Engineer: The target is futalosine hydrolase from bacteria, and the binder is a nanobody.
Target sequence: MKNPHMYHHILIVSAVYNELSSILDRLESPAALSAGGRKIICGRLEGESVRILITGPGIINTVQSLTAAVENLRPSIIIQTGCAGAFKESGLEVGDIGIATEEIDVQLGIELETGNYPLGELPFSLIEHRDLDLKNRYPLNRKLVDSALDILEDTLENNNTRIKKGPFITVSTITSTEKRARDLYRHFKPCMEQMEGCGAAFLSIHYGILFLEIRSASNMVGRRNVAAWNFNLAFERGTAAVLAIIRNIKMLRSK
Starting nanobody, numbered sequentially along the chain: QVQLQESGGGLVQPGGSLRLSCAASGSTSGIFEMGWYRQVPGKERELVATILISGKAFFADSARGRFTISRGNAKNTVYLQMNNLKPEDTAVYYCWSQDSGWFPRETWGQGTQVTVSS

Folding the sequences together gives this model.
């Protein structure tokens, strides 16, 4: 009989605890360790070996935390989750689920005399690989994304939860105007805005690790109408989506 | 600001038990997790156990099975019950807390010495 030579675990990442608190409460055989000054939570979820990492917001926190976790023990897949702003033109509403097809760093480029949106293309790549030449856009695995969409549509039968795939944009300046929201949609056609995804996408391509990003809409992108925001609904819907993916992880990878 | 005060350290023989306490004061309403780290001189501080506001606990492998962690009635106090203590458990034990805000902040206690020696 062959000796086991590798244990495959799922690395689940989010910026803040509240996005993962229900998942943390469900862990079986819970444990914790430290690596690179980050707490890594370990356990089993839906019968699968998982690690959970709370990164803090933004690309810098995400990349530092993920590097520490991956160098400690390489996962078979990274799943980025959390809340996000939805673009109204995408058809998503508060409480809906987005699956990223691509991560776009909209603040990475060359300033143009015509304004800040869009930026000019960098004269160099951040990732240069035989078949990849990436500057500020990081594609996700197409088969993985399509499989995740099928799983979520099949398992989230609530007609009140829309599930869509599309580009995500990563920002370091949270959009607060309708003009910026329209400009971003016109140029990038994103479904969601958030602060972490490009960090995780870059890191996963760098290490050659499967990557999936699934987020729940807590608000609409545009003028900050805080009264219309719903973090509790987003936490609930995001948790349900992540659990559905974990329950179906073998089906996800077989396609 | 959050302030953490530890108590309960001391000298104990191998196989013995100690109970550490940590009380949080100040702006405690945002704390979602509390726990204990320990440090041997010349080594990095290592996680021992943590507990969420929900009561869910997480343990390092070295502590699993021998230590338990709990919160007090007001949820602003955390206890570490350490049983079957070994010489390698000798360290300064630090209380730790973290809040749930968009910019999470850690707070550390001053530490309490635990010595396991015959």
């Amino acid at each position: 009989m062959k000796n086991p030579h590798m244990y495959h675990h799922i690395l689940i990442v989010s910026a803040v605890y509240n996005e993962l608190s229900s998942i943390l409460d469900r862990l079986e055989s819970p444990a914790a360790l430290s690596a690179g000054g980050r707490k890594i939570i370990c356990g089993r979820l839906e019968g699968e070996s998982v690690r959970i990492l709370i990164t803090g917001p933004g690309i810098i926190n995400t990349v530092q935390s993920l590097t520490a976790a991956v160098e400690n023990l390489r996962p078979s897949i990274i799943i980025q989750t959390g809340c996000a702003g939805a673009f109204k033109e995408s058809g998503l509403e508060v409480g809906d689920i987005g699956i990223a097809t691509e991560e776009i760093d909209v603040q990475l480029g060359i300033e143009l005399e015509t304004g800040n949106y869009p930026l000019g293309e960098l004269p160099f790549s951040l990732i240069e690989h035989r078949d990849l030449d990436l500057k500020n856009r990081y594609p996700l695995n197409r088969k993985l994304v399509d499989s995740a969409l099928d799983i979520l549509e099949d398992t989230l039968e609530n007609n009140n939860t829309r599930i869509k795939k599309g580009p995500f944009i990563t920002v370091s300046t949270i959009t607060s105007t309708e003009k910026r929201a329209r400009d971003l949609y016109r140029h990038f056609k994103p479904c969601m805005e958030q602060m972490e995804g490009c960090g995780a996408a870059f890191l996963s391509i760098h290490y050659g690790i499967l990557f999936l990003e699934i987020r729940s809409a807590s608000n609409m992108v545009g003028r900050r109408n805080v009264a219309a925001w719903n973090f509790n609904l987003a936490f609930e819907r995001g948790t349900a989506a992540v659990l559905a993916i974990i329950r179906n992880i073998k089906m996800l990878r077989s396609k | 600001q959050v302030q953490l005060q530890e108590s309960g350290g001391g000298l104990v023989q191998p196989g013995g038990s100690l109970r550490l306490s940590c009380a949080a004061s100040g702006s405690t309403s945002g704390i979602f997790e509390m726990g204990w780290y320990r440090q041997v001189p010349g080594k990095e501080r290592e996680l021992v156990a943590t507990i969420l506001i929900s009561g869910k606990a997480f343990f390092a492998d070295s502590a699993r099975g021998r230590f338990t962690i709990s919160r007090g009635n007001a949820k602003n106090t955390v206890y570490l019950q350490m049983n079957n203590l070994k010489p390698e458990d000798t360290a300064v034990y630090y209380c730790w807390s973290q809040d749930s805000g968009w910019f999470p902040r850690e707070t550390w206690g001053q530490g309490t010495q635990v010595t396991v020696s015959s």
Every structure and effect discussed here is computed by a structure prediction model, not measured, and real binding may differ.

Engineer: I'll begin with F59L, in CDR2. In the starting design, F59 pairs backbone to backbone with A32, on a strand of the target. How would F59L change the binder's engagement with the target?

Analyst: It is predicted to strengthen engagement, so F59L joins the baseline. L59 keeps the same backbone pairing with target A32, and the binder's L47 now also touches target L33. The pairing doesn't depend on the side chain, which may be why the swap is tolerated. The one added contact is only a partial clue to the gain.

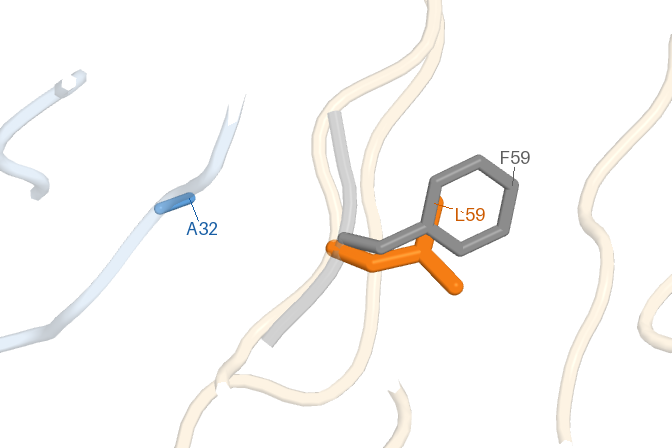
F59L beside target A32, with the old side chain in gray, the new one in orange and the target's residues in blue. Only one of the repeated predictions is pictured each time, with dashes for its possible hydrogen bonds; only those that persist from model to model count as bonds in the text.

Engineer: Next is a pair, L52V in CDR2 with S100P in CDR3. L52 rests against Y17 and L24 on the target's helices, while S100 makes only marginal contact with Y17 and N18. If the binder carried both, would its binding to the target get stronger?

Analyst: No, it is predicted to weaken instead, and by a wide margin. The baseline stays as it is. The model finds no placement it can trust, so there are no new contacts to read. Valine is smaller than leucine and may fill the space by Y17 and L24 less well, while proline could restrict the CDR3 loop. The two substitutions come together, so the blame can't be divided.

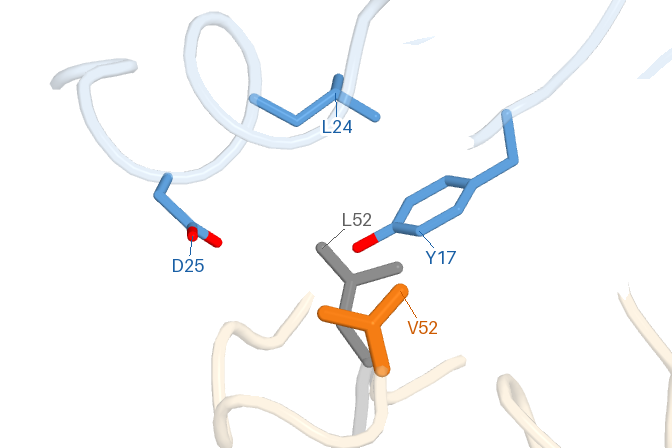
L52V near target residues Y17, L24 and D25.

Engineer: Now CDR1. F32 lies against target Y17. For my report I need a short answer, if you would be so kind: what is the expected effect of F32L on binding?

Analyst: Expected to have no real effect; the design comes out about level, and the baseline keeps F32. L32 still rests on target Y17. Three contacts elsewhere disappear: L47 with L33, and both L52 and F58 with L24. Leucine is also hydrophobic, which probably lets it stand in for phenylalanine against Y17.

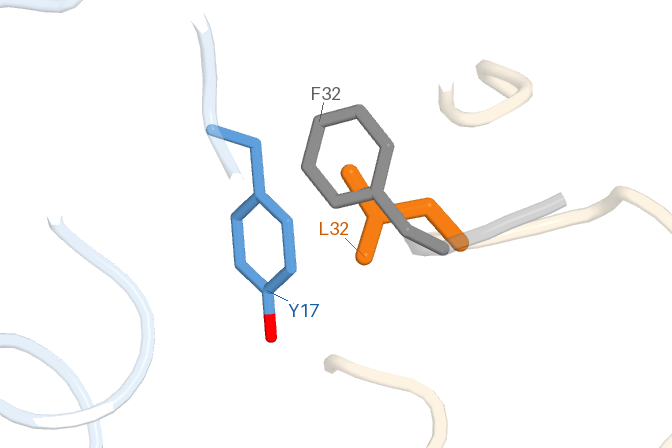
F32L beside target Y17.

Engineer: Suppose F32L returns, this time with F58Q in CDR2. F58 sits among the target's L24, P30, A31 and I41. Would you keep the F32L, F58Q variant or drop it?

Analyst: Drop it; predicted binding suffers badly. The model no longer settles on a confident placement, so Q58 has no contacts worth reading. This pair can be untangled, because F32L alone leaves the same baseline about level. The damage therefore points to F58Q, or to the way the two combine. The likely reason is polarity: glutamine replaces a large hydrophobic ring in a mostly hydrophobic patch.

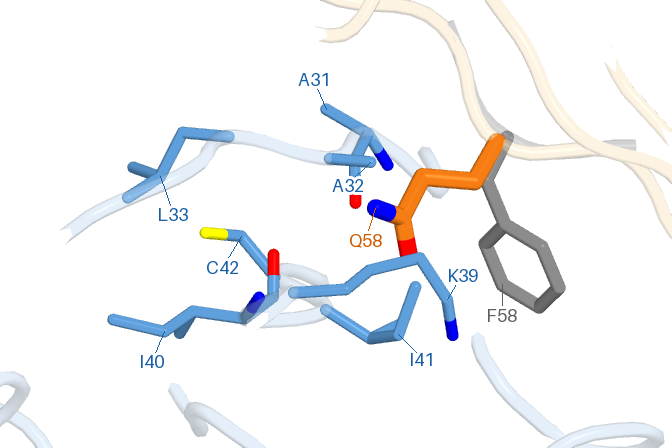
F58Q, laid onto the earlier design's pose, near target residues A31, A32, L33, K39, I40, I41 and C42.

Engineer: Back to position 32, where the baseline still has F32 against target Y17. Is the F32Y variant a poorer binder of the target than the baseline?

Analyst: No, it is predicted to be a better binder, and F32Y is carried forward. Y32 stays on target Y17, while L47 loses its touch on L33. Tyrosine keeps the aromatic ring and adds a polar hydroxyl, which may suit a site that also has polar surroundings. The contacts themselves show no gain that would explain the improvement.

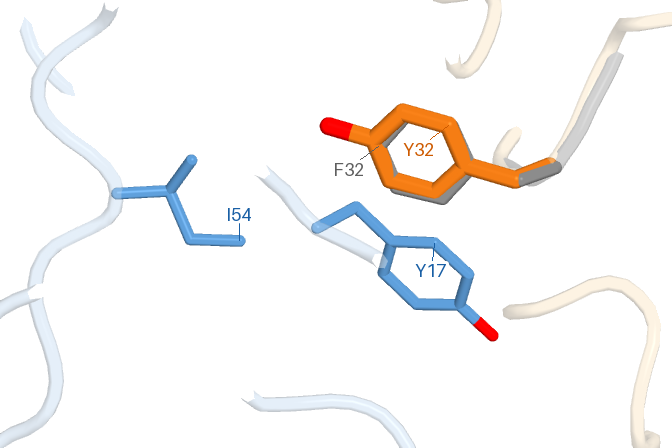
F32Y near target residues Y17 and I54.

Engineer: P104, in CDR3, has only a marginal contact with P57, in a loop of the target. How would P104M change the binder's engagement with the target?

Analyst: It is predicted to leave engagement about unchanged, so the baseline keeps P104. That is despite a busier interface: M104 reaches V16, Y17 and I54 on the target. Elsewhere, the binder's E33 gains an H-bond to Y17 and Q98 touches Y17, while L52 lets go of that same residue. Methionine's long, flexible side chain can explain the reach, but the contacts don't explain why it brings no overall benefit.

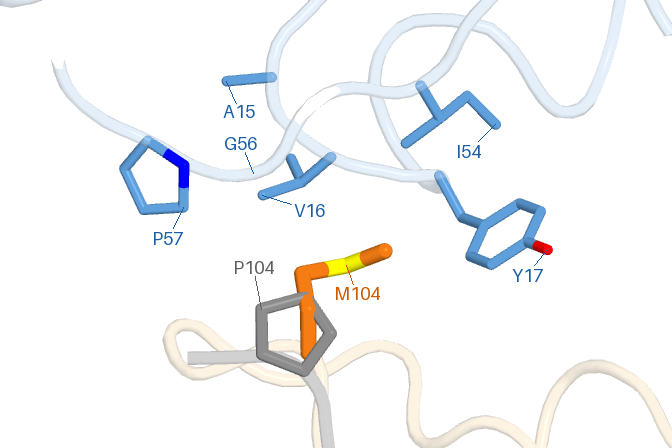
P104M near target residues A15, V16, Y17, I54, G56 and P57.

Engineer: K56, in CDR2, H-bonds to the backbone of target D25 and L27 and also lies against D25, L27 and P30. If the binder carried K56Y, would its binding to the target get stronger?

Analyst: No, it is predicted to weaken instead, and severely. The baseline keeps K56. No trustworthy placement emerges for the variant, so what Y56 would touch is unknown. Tyrosine lacks lysine's positive charge, which is well matched to the acidic D25 and to a stretch of backbone offering H-bonds. Losing that match is the likeliest cause.

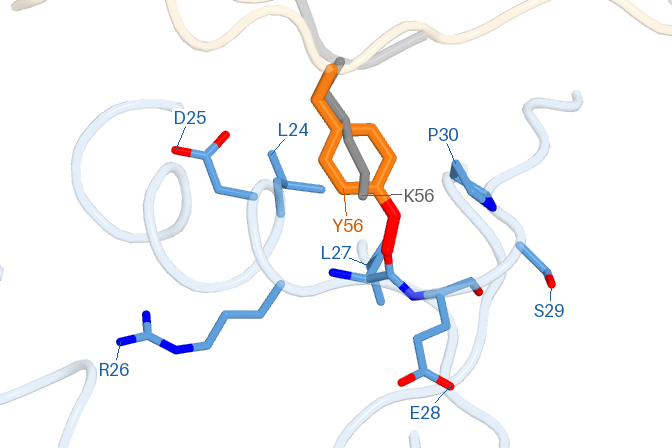
K56Y near target residues L24, D25, R26, L27, E28, S29 and P30.

Engineer: Another pair: E33D in CDR1 and F103S in CDR3. E33 forms a salt bridge with K39, on a target strand, and F103 has no steady contact with the target. What is the expected effect of the two together on binding? A short answer will do for the report.

Analyst: Expected to enhance binding, so both substitutions enter the baseline. D33 keeps the salt bridge with target K39, and S103 still has no steady contact. Around them, Y32 gains I54, while L47 regains L33 and forms a backbone H-bond to S34. Aspartate preserves the negative charge that K39 favors, and serine removes a hydrophobic ring that wasn't touching the target. Either change, or both, could be behind the gain.

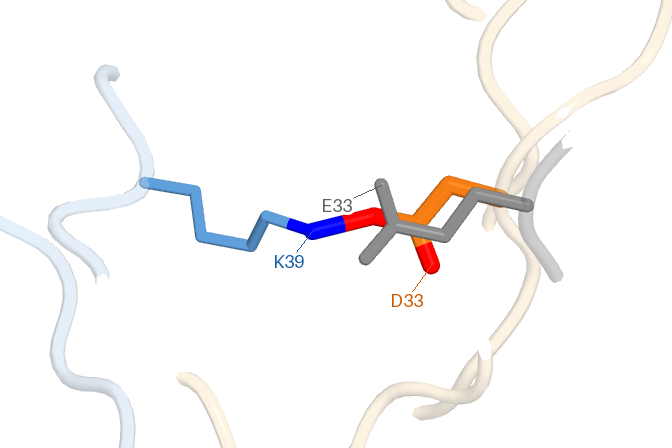
E33D beside target K39.

Engineer: T50, in CDR2, lies against target K39. Would you keep the T50Y variant or drop it?

Analyst: Drop it; predicted binding suffers heavily, and T50 stays in the baseline. The model gives no confident placement for the variant, so Y50 has no dependable contacts to describe. Tyrosine is much larger than threonine, and the interface around K39 may simply lack room for it. That is an inference from size alone.

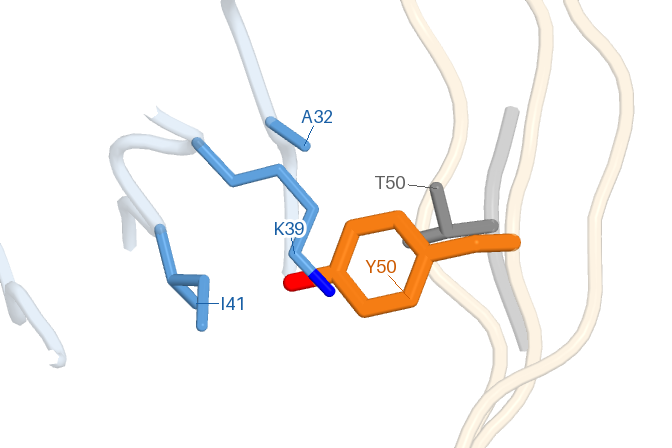
T50Y near target residues A32, K39 and I41.

Engineer: Position 32 again. The baseline's Y32 now touches both Y17 and I54 on the target. Is the Y32K variant a poorer binder than the baseline?

Analyst: Yes, it is predicted to be a poorer binder, so Y32 stays. K32 still lies along target Y17 but loses I54. Lysine gives up the aromatic ring and puts a positive charge beside largely hydrophobic contacts, which probably costs more than its long chain recovers.

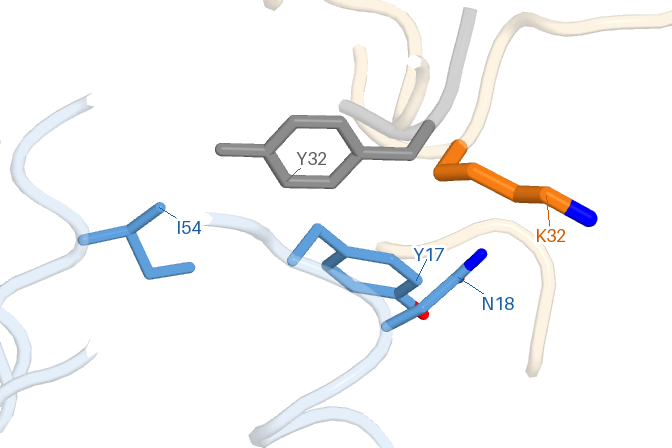
Y32K near target residues Y17, N18 and I54.

Engineer: Consider D33E in CDR1 with S100M in CDR3. D33 holds the salt bridge with target K39, and S100 now rests on target Y17. How would the pair change the binder's engagement with the target?

Analyst: It is predicted to weaken engagement, and the baseline is unchanged. E33 still bridges to K39, and M100 still touches Y17. The losses lie elsewhere: Y32 leaves I54, and L47 gives up both L33 and its backbone H-bond to S34. Glutamate is one carbon longer than aspartate, so it may hold K39 at the expense of the surrounding fit. S100M could equally be responsible, since the two aren't separated.

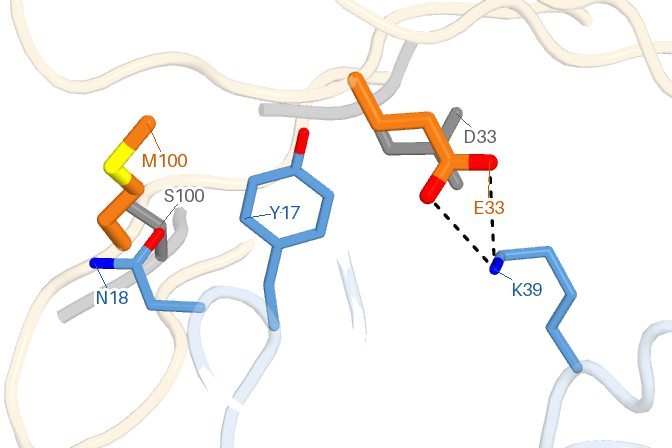
S100M and D33E near target residues Y17, N18 and K39.

Engineer: At position 104, the baseline's P104 now lies against G56 and P57 in the target's loops. If the binder carried P104Q, would its binding to the target get stronger?

Analyst: Yes, it is predicted to get stronger, and Q104 joins the baseline. Q104 moves to V16 and I54, and its side chain H-bonds to the backbone of Y17. Some neighbors loosen: Y32 loses I54, T50 loses K39, and L52 loses Y17. Glutamine pairs a reasonably long side chain with a polar end, and the new H-bond plausibly outweighs those losses. Methionine reached much the same area without an H-bond from its own side chain, and gave no gain.

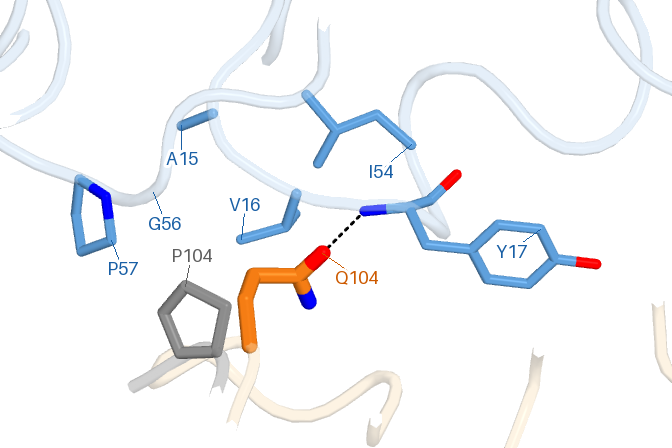
P104Q near target residues A15, V16, Y17, I54, G56 and P57.

Engineer: Two CDR2 substitutions next, S54N and F58M. S54 H-bonds to target D25, and F58 sits among L27, P30, A31 and I41. In brief, for the report, what is the expected effect on binding?

Analyst: Expected to diminish binding, so the baseline keeps S54 and F58. N54 retains the H-bond to D25. M58 retains P30, A31 and I41 but loses L27. Further off, Y32 gains I54 and Q104 gains G56, while K56 drops L27, W102 drops F231 and Q104 drops V16. Methionine is hydrophobic but lacks the broad aromatic ring, which may leave this patch less well covered. The share owed to S54N remains unknown.

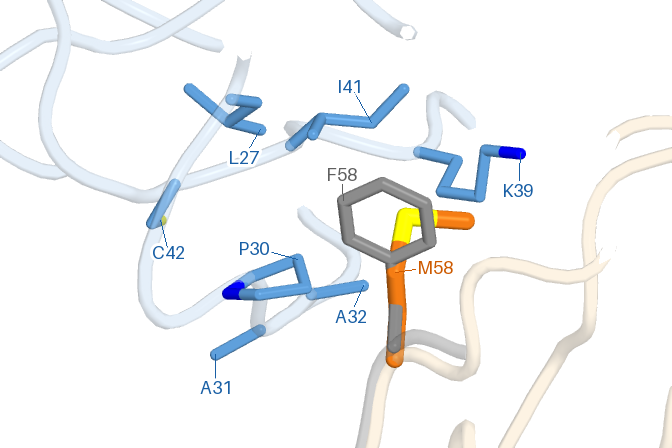
F58M near target residues L27, P30, A31, A32, K39, I41 and C42.

Engineer: Now D33Y together with S100D. D33 forms the salt bridge with target K39, and S100 just grazes Y17 and N18. Would you keep this variant or drop it?

Analyst: Drop it; predicted binding suffers greatly. Y33 makes only fleeting contact with K39 and I54, although D100 does settle against Y17. W102 picks up P57 but loses F231, K56 loses L27, and L47 loses its backbone H-bond to S34. Tyrosine can't supply the negative charge that pairs with K39, and that is the most visible loss. Still, S100D came along with it and may share the blame.

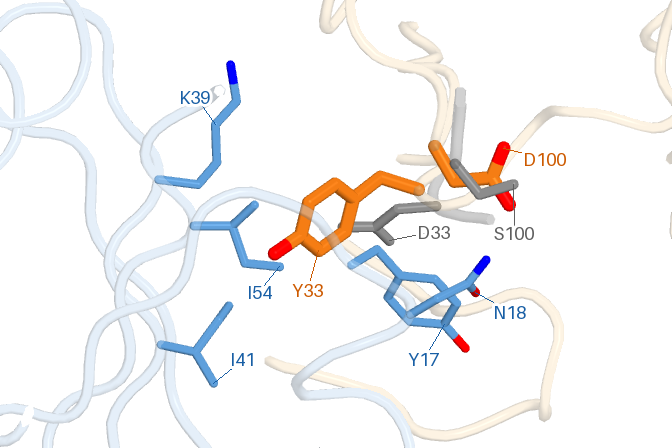
D33Y and S100D near target residues Y17, N18, K39, I41 and I54.

Engineer: In the current baseline, Y32 touches target Y17 and H-bonds to K39. Is the Y32Q variant a poorer binder than the baseline?

Analyst: Yes, it is predicted to be a poorer binder, and Y32 stays. Q32 still touches Y17 but no longer H-bonds to K39. D33 gains an H-bond and packing with Y17, and T50 gains an H-bond to K39. Against that, L47 loses L33, W96 loses K39, and Q104 loses its H-bond to the backbone of Y17. Glutamine is polar but has no aromatic ring, so it probably makes a weaker partner for Y17.

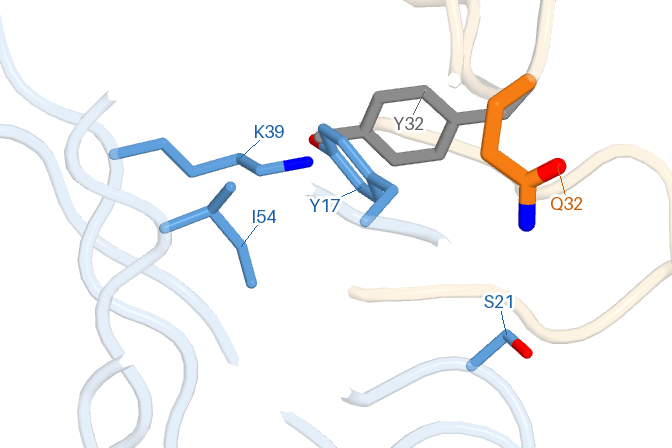
Y32Q near target residues Y17, S21, K39 and I54.

Engineer: Next, Y32G in CDR1 with W102F in CDR3. Y32 has the contacts just described, and W102 lies against V16 and F231 on the target. How would the two change the binder's engagement with the target?

Analyst: They are predicted to weaken engagement sharply, so neither is adopted. G32 has no steady target contact, while F102 still touches V16 and F231. D33 gains Y17, T50 gains K39 and L52 gains Y17, but Q104 loses I54 and its H-bond to the backbone of Y17. Glycine has no side chain to offer, so its loss is the more visible one. W102F isn't cleared, though, because it was never tried alone.

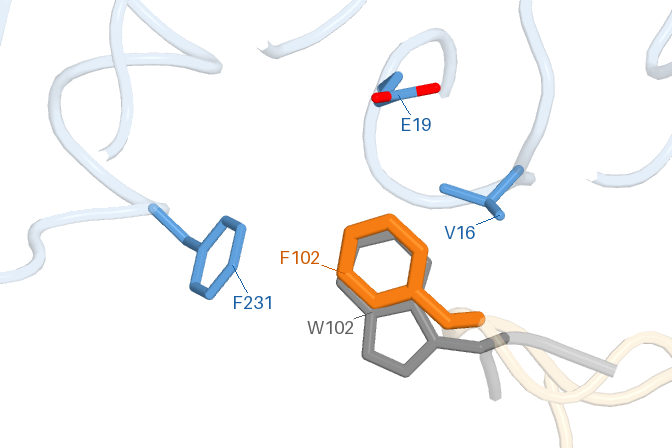
W102F near target residues V16, E19 and F231.

Engineer: And K56W? The baseline's K56 H-bonds to the backbone of target D25 and L27 and rests on L27 and P30. If the binder carried it, would its binding to the target get stronger?

Analyst: No, it is predicted to weaken instead, again by a wide margin. K56 remains. The variant has no reliable placement, so W56 can't be assigned contacts. Tryptophan is bulky and uncharged, and it probably can't replace lysine's charged, H-bonding role here.

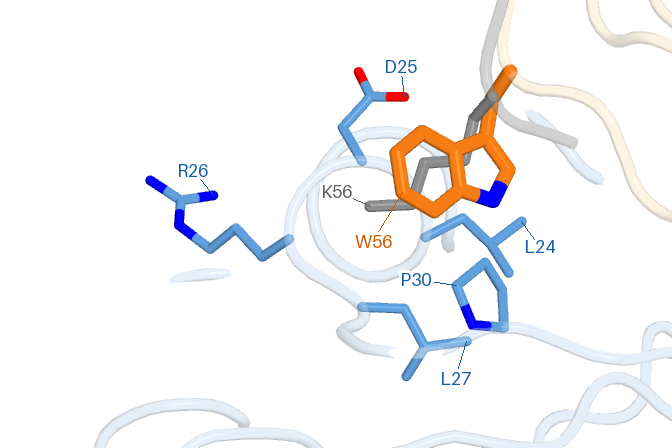
K56W near target residues L24, D25, R26, L27 and P30.

Engineer: Which design stands as the overall best, and how does it compare with the start?

Analyst: It is the baseline carrying F59L, F32Y, E33D, F103S and P104Q, and it is predicted to be far better than the starting design, with a confidently modelled interface.
Final sequence: QVQLQESGGGLVQPGGSLRLSCAASGSTSGIYDMGWYRQVPGKERELVATILISGKAFLADSARGRFTISRGNAKNTVYLQMNNLKPEDTAVYYCWSQDSGWSQRETWGQGTQVTVSS

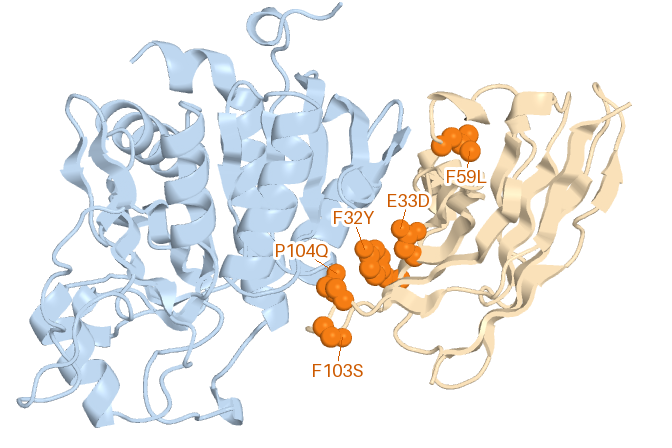
The whole final complex, with the target in pale blue, the binder in pale orange and the side chains that differ from the start as orange spheres.

Engineer: What, then, does this target want from a binder?

Analyst: The predictions favor a mostly hydrophobic interface pinned by a few polar contacts. In CDR1, position 32 favors tyrosine against target Y17. Phenylalanine and leucine rank about level with each other below it, while lysine and glutamine each cost binding. Position 33 wants a negative charge for K39. Aspartate looks preferable to glutamate, but those two were only compared alongside other substitutions.

In CDR2, position 56 wants lysine for the backbone of D25 and L27; both aromatic replacements fail badly. Position 58 favors phenylalanine over the patch around P30, A31 and I41. Glutamine there is strongly disfavored, and methionine is doubtful. Position 50 should stay small, as tyrosine is heavily penalized. L52 and S54 also make contacts worth preserving, though neither was tested alone. At position 59, leucine is preferred to phenylalanine while the backbone pairing with A32 holds.

In CDR3, position 104 favors glutamine, which can touch V16 and I54 and H-bond to the backbone of Y17. W102 covers V16 and F231 and is best left alone until a substitution there is judged separately. The broad cautions are to avoid polar side chains in the hydrophobic patch, bulk beside K39 at position 50, and the loss of charge at positions 33 and 56. More contacts alone don't guarantee a better prediction, as P104M shows.